User: The target is a Rieske domain-containing protein from Bacteroidota, possibly just one domain of it. What is the site like?

Target: MKYFTATFFAVLITFSSCKKDENRIPYVPIDIYVDINNANYNDLNAVGGYVYLTGGYKGLIIYRSSFDSFVAIERACPYHPTGDCERLVVDTSGLTVSDPHCGSRFLILDGSIVNGPSTKPAATYHTIFDGVYVHVYN

Starting 69-residue minibinder: QLEKVFIILLKYLVKQQQELNYFQQQIKTNGGNSKRLKRYYRKSKKQQRKLYRIAVRIMRQIIRQKRKQ

Predicted structure:
């Protein structure tokens, strides 16, 4: 009986330790270079231009925020990023991104929440622009 | 919340206006040689107008929320 009780307790601890946080975006290494002279990325040659790319957990939005700066947004919605939320899309205005499933909306400039249900901002990655390449990394 | 988003938009509008002023000066200094620079200016000004409309919409929503309190 003593060993049965100890075994039962150990199983409960192990089960709790293996539980995934469904509200957290998994870490995925990113270290990519985006050539704005590539014809596929021509929209990045103008302020307010954006492209969708593969990368990160569920994809990237790369947005030109100024002459010399860009924003890289993770397309996983921070509300239920591993759950039933869809990928963020750029809204008609070109200034917000939203999840078509839950309706959460974020400012494309920095991921700030415009409306819920999300209480977490859209995730972003670091960017450095050298005049030709946007280096996107975490 | 919405006040924080509004302040971020205002800071970005100021930065964007400073960039527009700089590039307008560059266009005047370089004459008509820079079609890319003129296109950049036009698109940036269009973007500024969109940003202003969104900032006004958010300000109106903040005002409505305060009236309900």
């Amino acid at each position: 009986m003593k060993y049965f009780t100890a075994t039962f307790f150990a199983v409960l601890i192990t089960f709790s330790s293996c539980k995934k946080d469904e509200n957290r975006i998994p870490y995925v290494p990113i270290d990519i270079y985006v050539d704005i002279n590539n014809a596929n990325y021509n929209d990045l040659n103008a302020v307010g231009g954006y492209v969708y790319l593969t990368g990160g957990y569920k994809g990237l939005i790369i947005y030109r925020s100024s002459f010399d700066s860009f924003v890289a947004i993770e397309r996983a919605c921070p509300y239920h990023p591993t759950g039933d939320c869809e990928r963020l899309v750029v809204d008609t205005s070109g200034l917000t991104v939203s999840d078509p499933h839950c309706g959460s909306r974020f400012l494309i400039l920095d991921g700030s929440i415009v409306n819920g249900p999300s209480t977490k901002p859209a995730a972003t990655y670091h960017t450095i622009f050298d005049g030709v390449y946007v280096h996107v990394y975490n | 919340q919405l006040e924080k988003v509004f302040i971020i938009l205002l800071k970005y509008l100021v930065k964007q206006q400073q960039e527009l002023n700089y590039f307008q000066q560059q266009i005047k200094t370089n004459g008509g040689n820079s079609k890319r620079l003129k296109r950049y200016y036009r698109k940036s000004k269009k973007q500024q107008r969109k940003l202003y409309r969104i900032a006004v919409r958010i300000m109106r929503q903040i005002i409505r929320q305060k009236r309900k309190q």

Model: The site is mostly strands and loops, mixing hydrophobic side chains with serines and aspartates. All structures and outcomes here are model predictions, untested by experiment.

User: Rate arginine in place of Tyr12 with valine in place of Lys15: helps, hurts, or neutral?

Model: It is predicted to hurt. Both positions lie in the binder's first helix. Neither design settles reliably on the target, so contacts cannot explain the decline. The starting design remains the parent, the best so far.

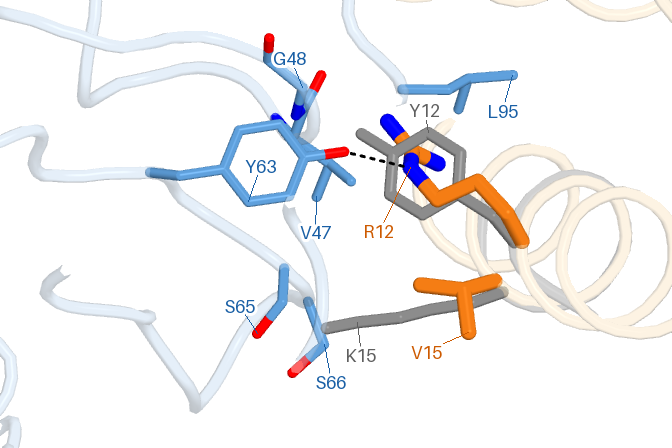
Arg12 and Val15 near target Val47, Tyr63 and Ser65, with the old binder overlaid on the new pose (old side chains gray, new orange, target blue). Here and below, any dashes link polar atoms that lie close in one sampled model; the discussion ignores those that don't recur across predictions.

User: Characterise valine in place of Ile8 with phenylalanine in place of Tyr40.

Model: Predicted binding improves greatly, and a well-defined pose appears. Val8, in the first helix, nestles against target Leu107, Leu109 and Asp110. Phe40, in the second, meets target Ala46, Val47, Arg64 and Phe67. Each helix plausibly gains a hydrophobic foothold, though the pairing hides each substitution's share. This variant becomes the parent.

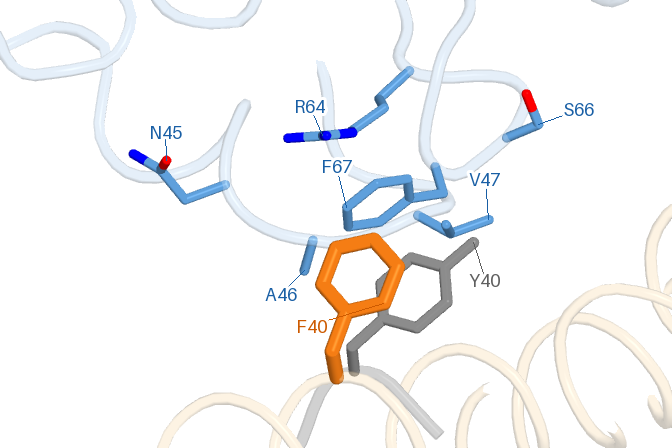
Phenylalanine replacing Tyr40, beside target Ala46, Val47, Arg64 and Phe67.

User: True or false: glycine in place of Lys15 with tyrosine in place of Glu19 would cost binding.

Model: True; the predicted loss is large, and the pose becomes uncertain. In the parent's first helix, Lys15 touches target Ser66 and forms a salt bridge with Asp68, while Glu19 hydrogen-bonds to target Ser66 and the Phe67 backbone. Losing those links could explain it, as could glycine loosening the helix.

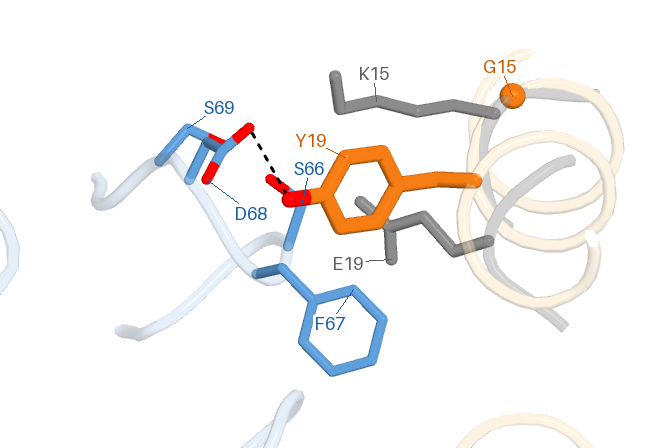
Gly15 and Tyr19 replacing lysine and glutamate, near target Ser66, Phe67 and Asp68.

User: How does arginine in place of Gln25 rate?

Model: Neutral, by prediction. Neither side chain at this first-helix position keeps contact with the target, so the added charge has no obvious partner. The parent stays.

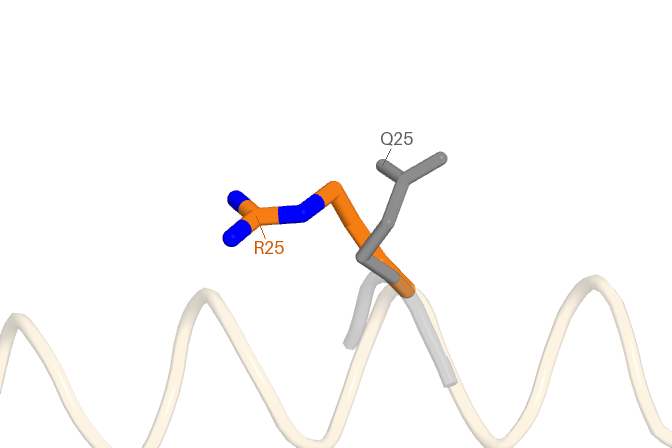
Arginine replacing Gln25, with no target residue close enough to draw.

User: What is the outcome of glutamine in place of Glu19 with methionine in place of Arg39?

Model: Predicted binding is severely impaired, leaving no dependable pose. Arg39, in the second helix, only grazes target Asn45 and Ala46, making Glu19 the likelier cause, though this is not isolated. Glutamine removes a negative charge near target Asp68, but glutamate may be the better hydrogen-bond acceptor for Ser66 and the Phe67 backbone.

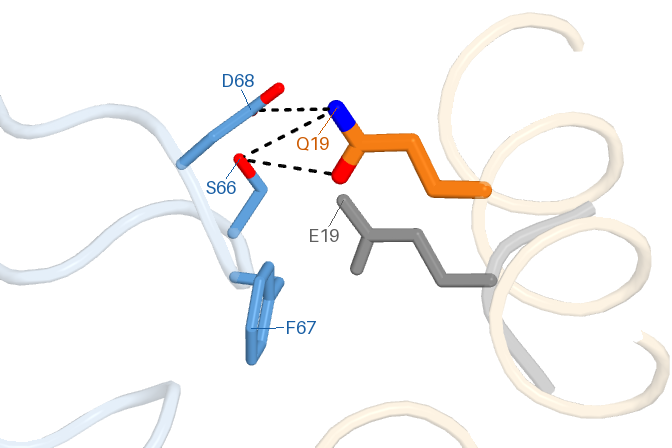
Glutamine replacing Glu19, beside target Ser66, Phe67 and Asp68.

User: Would arginine in place of Lys4 with proline in place of Phe23 cost binding?

Model: Yes, the model predicts a loss. These first-helix positions give up their contacts with target Ser112 and Phe67, respectively, and binder Leu2 leaves target Val114. New contacts from the second helix do not compensate. Proline removes an aromatic ring and tends to break helices, so it may be responsible, but arginine could contribute.

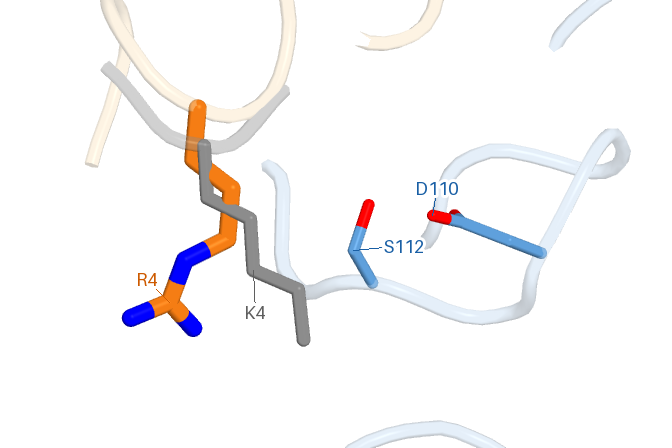
Arginine replacing Lys4, near target Asp110 and Ser112.

User: Rate phenylalanine in place of Ile54.

Model: It helps in the prediction. Ile54, in the second helix, rests against target Leu95; phenylalanine keeps that contact and also reaches Thr96. The broader ring probably covers this patch more fully. Elsewhere, binder Gln16 gains a hydrogen bond to the backbone of target Ser65. This variant is the new parent.

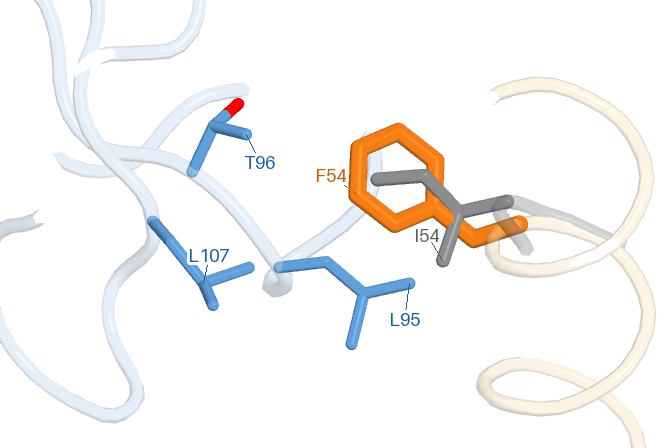
Phenylalanine replacing Ile54, by target Leu95, Thr96 and Leu107.

User: Characterise histidine in place of Lys4 with arginine in place of Ile7.

Model: Predicted binding is essentially unchanged. In this parent, Lys4 forms a salt bridge with target Asp110 and touches Ser112. Histidine hydrogen-bonds to Asp110 instead, which apparently suffices, even as it and binder Val5 lose touch with Ser112. Position 7, also in the first helix, has no lasting target contact either way. Neither substitution is kept.

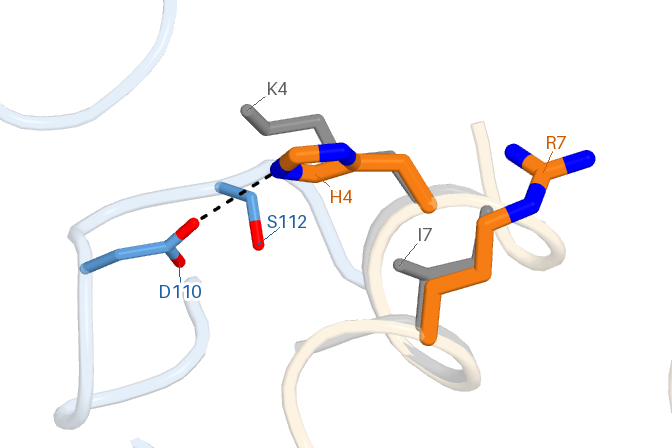
His4 and Arg7 replacing lysine and isoleucine, with target Asp110 and Ser112.

User: True or false: asparagine in place of Gln47 would cost binding.

Model: False; predicted binding is retained. The shorter second-helix side chain still lies against target Val47 and Gly48 but loses its hydrogen bond to Tyr63. Other contacts shift, including a new hydrogen bond from binder Ser44 to the target's Val47 backbone, which may compensate. The parent keeps glutamine.

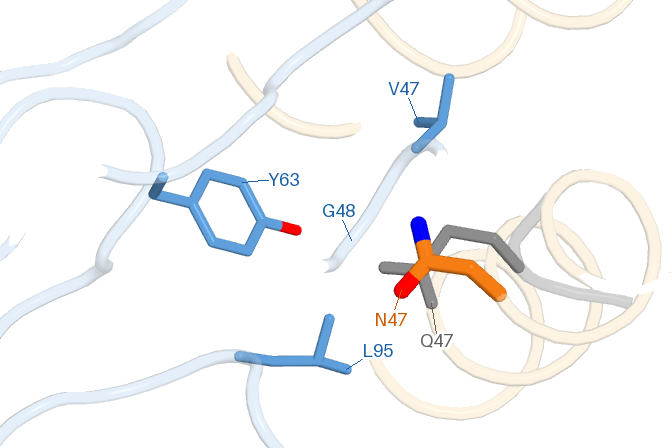
Asparagine replacing Gln47, near target Val47, Gly48 and Tyr63.

User: Does serine in place of Tyr12 help or hurt?

Model: Neither, according to the model. The tyrosine ring lies against target Ser65 and Leu109, which serine only brushes, and binder Gln16 loses its hydrogen bond. The ring seems dispensable despite its contacts, but the parent stays.

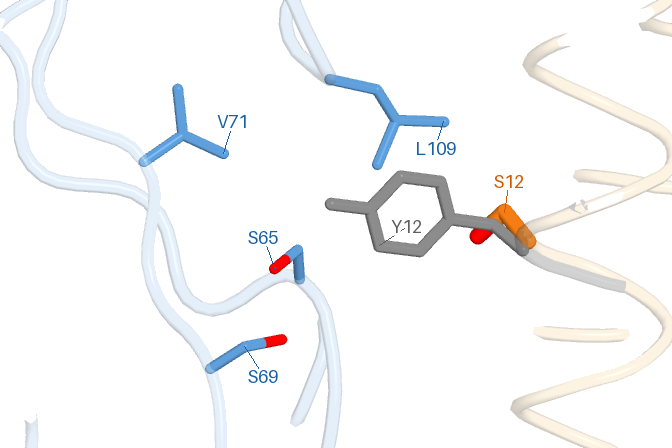
Serine replacing Tyr12, near target Ser65 and Leu109.

User: What about histidine in place of Lys4 alone?

Model: Predicted binding is about the same. A hydrogen bond again replaces the salt bridge to target Asp110, while binder Val5 and Leu9 slip off target Ser112 and Leu107, respectively. A full positive charge appears unnecessary here. Lys4 stays.

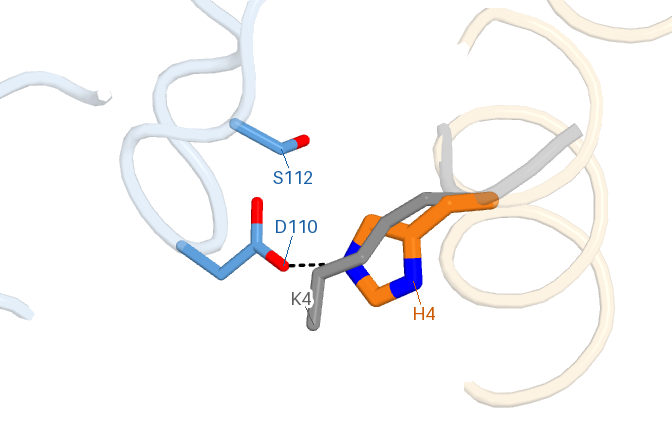
Histidine replacing Lys4, beside target Asp110 and Ser112.

User: True or false: methionine in place of Gln1 with phenylalanine in place of Leu9 would cost binding.

Model: True; predicted binding falls sharply, and the binder has no clear placement. Gln1, at the unstructured tip, merely skims target Ile113, whereas Leu9, in the first helix, sits against target Leu107. A rigid ring may crowd that spot, although methionine cannot be ruled out.

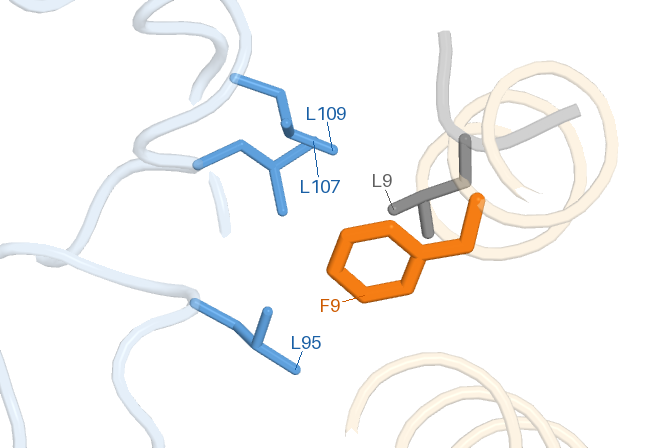
Phenylalanine replacing Leu9, near target Leu95, Leu107 and Leu109.

User: Rate serine in place of both Gln1 and Tyr12.

Model: The prediction is neutral. Ser1 skims target Ile113 just as glutamine does, and Ser12 again gives up most contact with target Ser65 and Leu109. Neither position seems to need a large side chain. Nothing is carried forward.

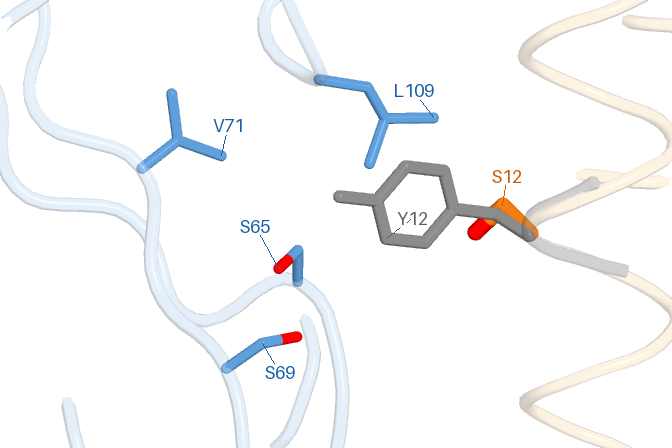
Serine replacing Tyr12, with target Ser65, Val71 and Leu109.

User: Characterise arginine in place of Asn21 with alanine in place of Arg60.

Model: Expected binding is unchanged, and so is the parent. These positions, in the first and second helices respectively, do not engage the target before or after, which probably explains the tolerance.

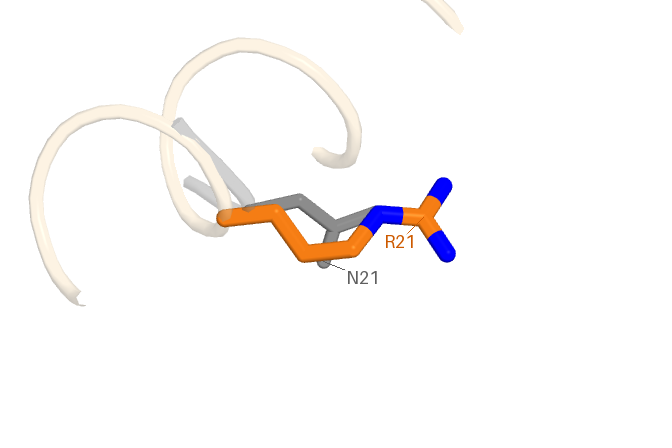
Arginine replacing Asn21, with no target residue within drawing range.

User: Would aspartate in place of Gln16 with arginine in place of Lys50 cost binding?

Model: Yes, the predicted loss is large, and the binder adopts a different pose. In the parent, first-helix Gln16 hydrogen-bonds to the backbone of target Ser65, while second-helix Lys50 does so to that of Ser93 and leans on Leu95. Neither replacement holds a contact. Gln16's bond disappears in one neutral variant too, so aspartate's charge or arginine's bulkier tip may matter more than that bond.

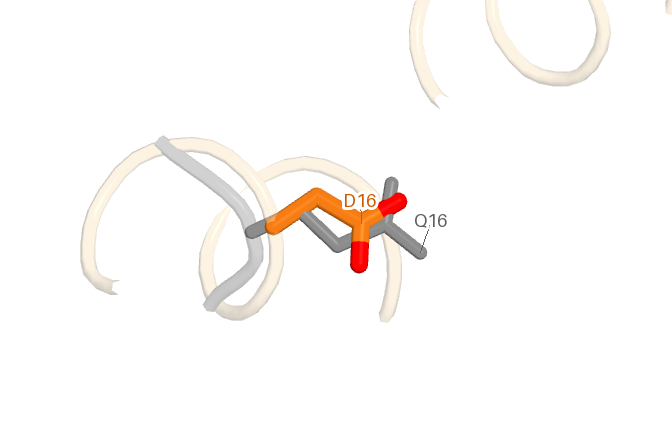
Aspartate replacing Gln16, with the old binder overlaid on the new pose and no target residue near enough to draw.

User: Rate tyrosine in place of Val8 with methionine in place of Phe23.

Model: It is predicted to hurt. Tyr8 keeps valine's contacts with target Leu107 and Asp110 and adds Leu109, but binder Lys4, Val5 and Lys15 each lose a contact, suggesting that the ring displaces the first helix. Met23 also lets go of target Phe67, as proline does. Either substitution could be the cause.

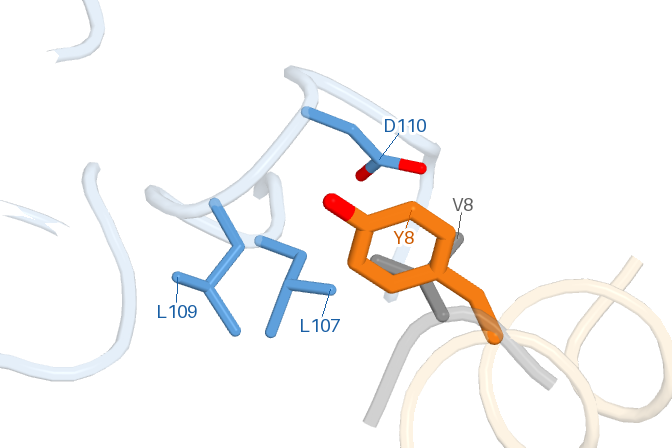
Tyrosine replacing Val8, against target Leu107, Leu109 and Asp110.

User: What is the outcome of restoring tyrosine in place of Phe40?

Model: Modelled binding is essentially unchanged. Tyrosine keeps the contacts with target Val47 and Phe67, and trades those with Asn45 and Ala46 for a hydrogen bond to the Phe67 backbone. This hints that Val8 drives the earlier paired gain, although the parent now also carries Phe54. Phe40 stays.

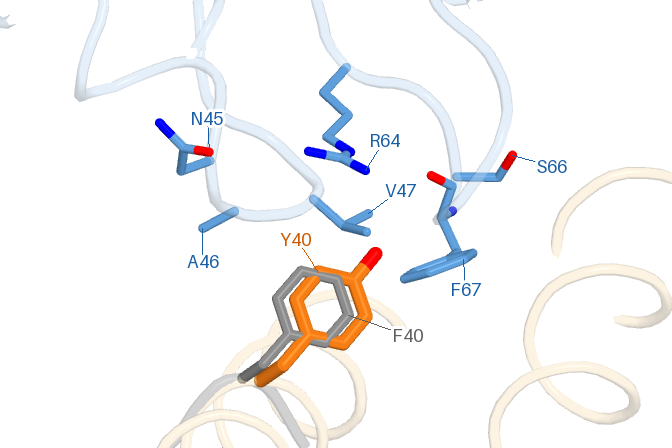
Tyrosine replacing Phe40, near target Asn45, Ala46, Val47 and Phe67.

User: True or false: alanine in place of Gln1 would cost binding.

Model: False; predicted binding holds. Alanine grazes target Ile113 as glutamine and serine do, so this tip probably contributes little. The parent stays.

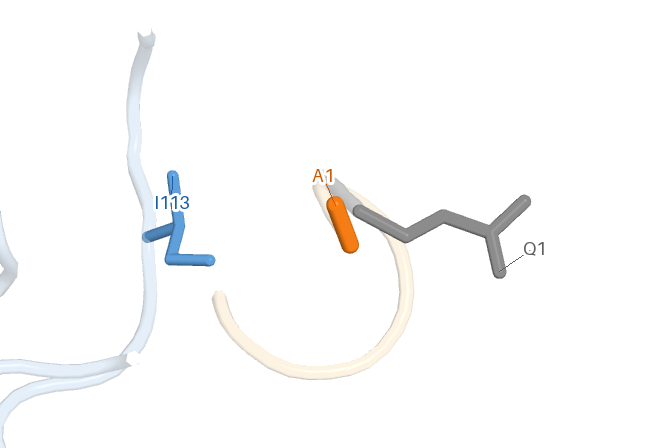
Alanine replacing Gln1, near target Ile113.

User: Rate tryptophan in place of Phe40 with aspartate in place of Gln47.

Model: It hurts, by prediction. Trp40 keeps phenylalanine's contacts and adds target Arg64. Asp47 still touches target Val47 but loses Gly48 and the Tyr63 hydrogen bond, and binder Gln16 loses its bond too. Since asparagine is tolerated without the Tyr63 bond, a negative charge against this rather nonpolar patch may be the problem, though tryptophan's bulk could be too.

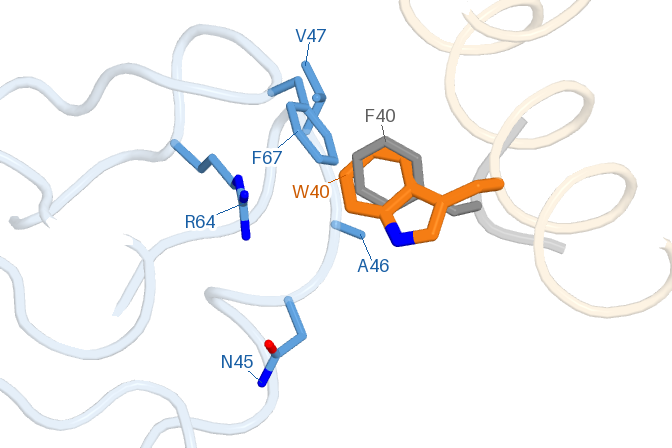
Tryptophan replacing Phe40, beside target Ala46, Val47, Arg64 and Phe67.

User: Which design is best overall?

Model: The one carrying Val8, Phe40 and Phe54. Its interface is confidently modelled, and its predicted binding is far better than the starting design's.

Final sequence: QLEKVFIVLLKYLVKQQQELNYFQQQIKTNGGNSKRLKRFYRKSKKQQRKLYRFAVRIMRQIIRQKRKQ

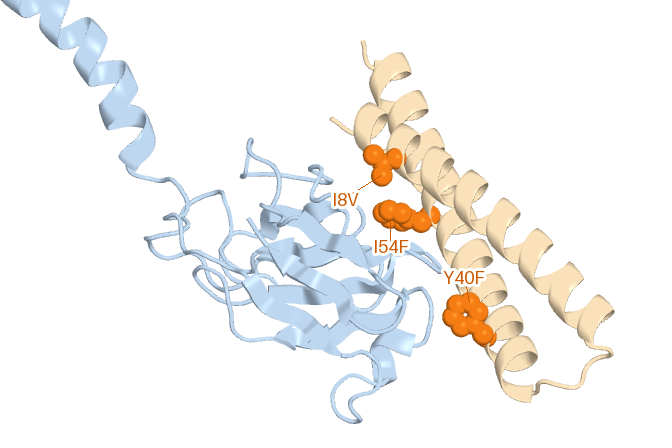
The final complex, with the target pale blue, the binder pale orange and side chains that differ from the start as orange spheres.

User: What does this target want from a binder?

Model: The predictions favor hydrophobic contact from both helices. Around target Leu107, that means modest aliphatic side chains: binder Val5, Val8 and Leu9. Aromatic rings suit the other patches, with Phe54 over target Leu95 and Thr96, phenylalanine or tyrosine at binder position 40 against target Val47 and Phe67, and probably Phe23 beside Phe67.

They also favor keeping the polar links: binder Glu19 and Lys15 at target Ser66 to Asp68, and binder Gln16 and Lys50 at the target backbone. Binder position 4 accepts lysine or histidine facing target Asp110, and position 47 accepts either neutral amide. Binder positions 1, 7, 21, 25 and 60 look permissive, and 12 tolerates serine.

The predictions argue against rings at binder positions 8 and 9, aspartate at 16 or 47, glycine or proline in the first helix, and replacing Glu19. Each of those warnings comes from paired substitutions, so the individual blame remains an inference.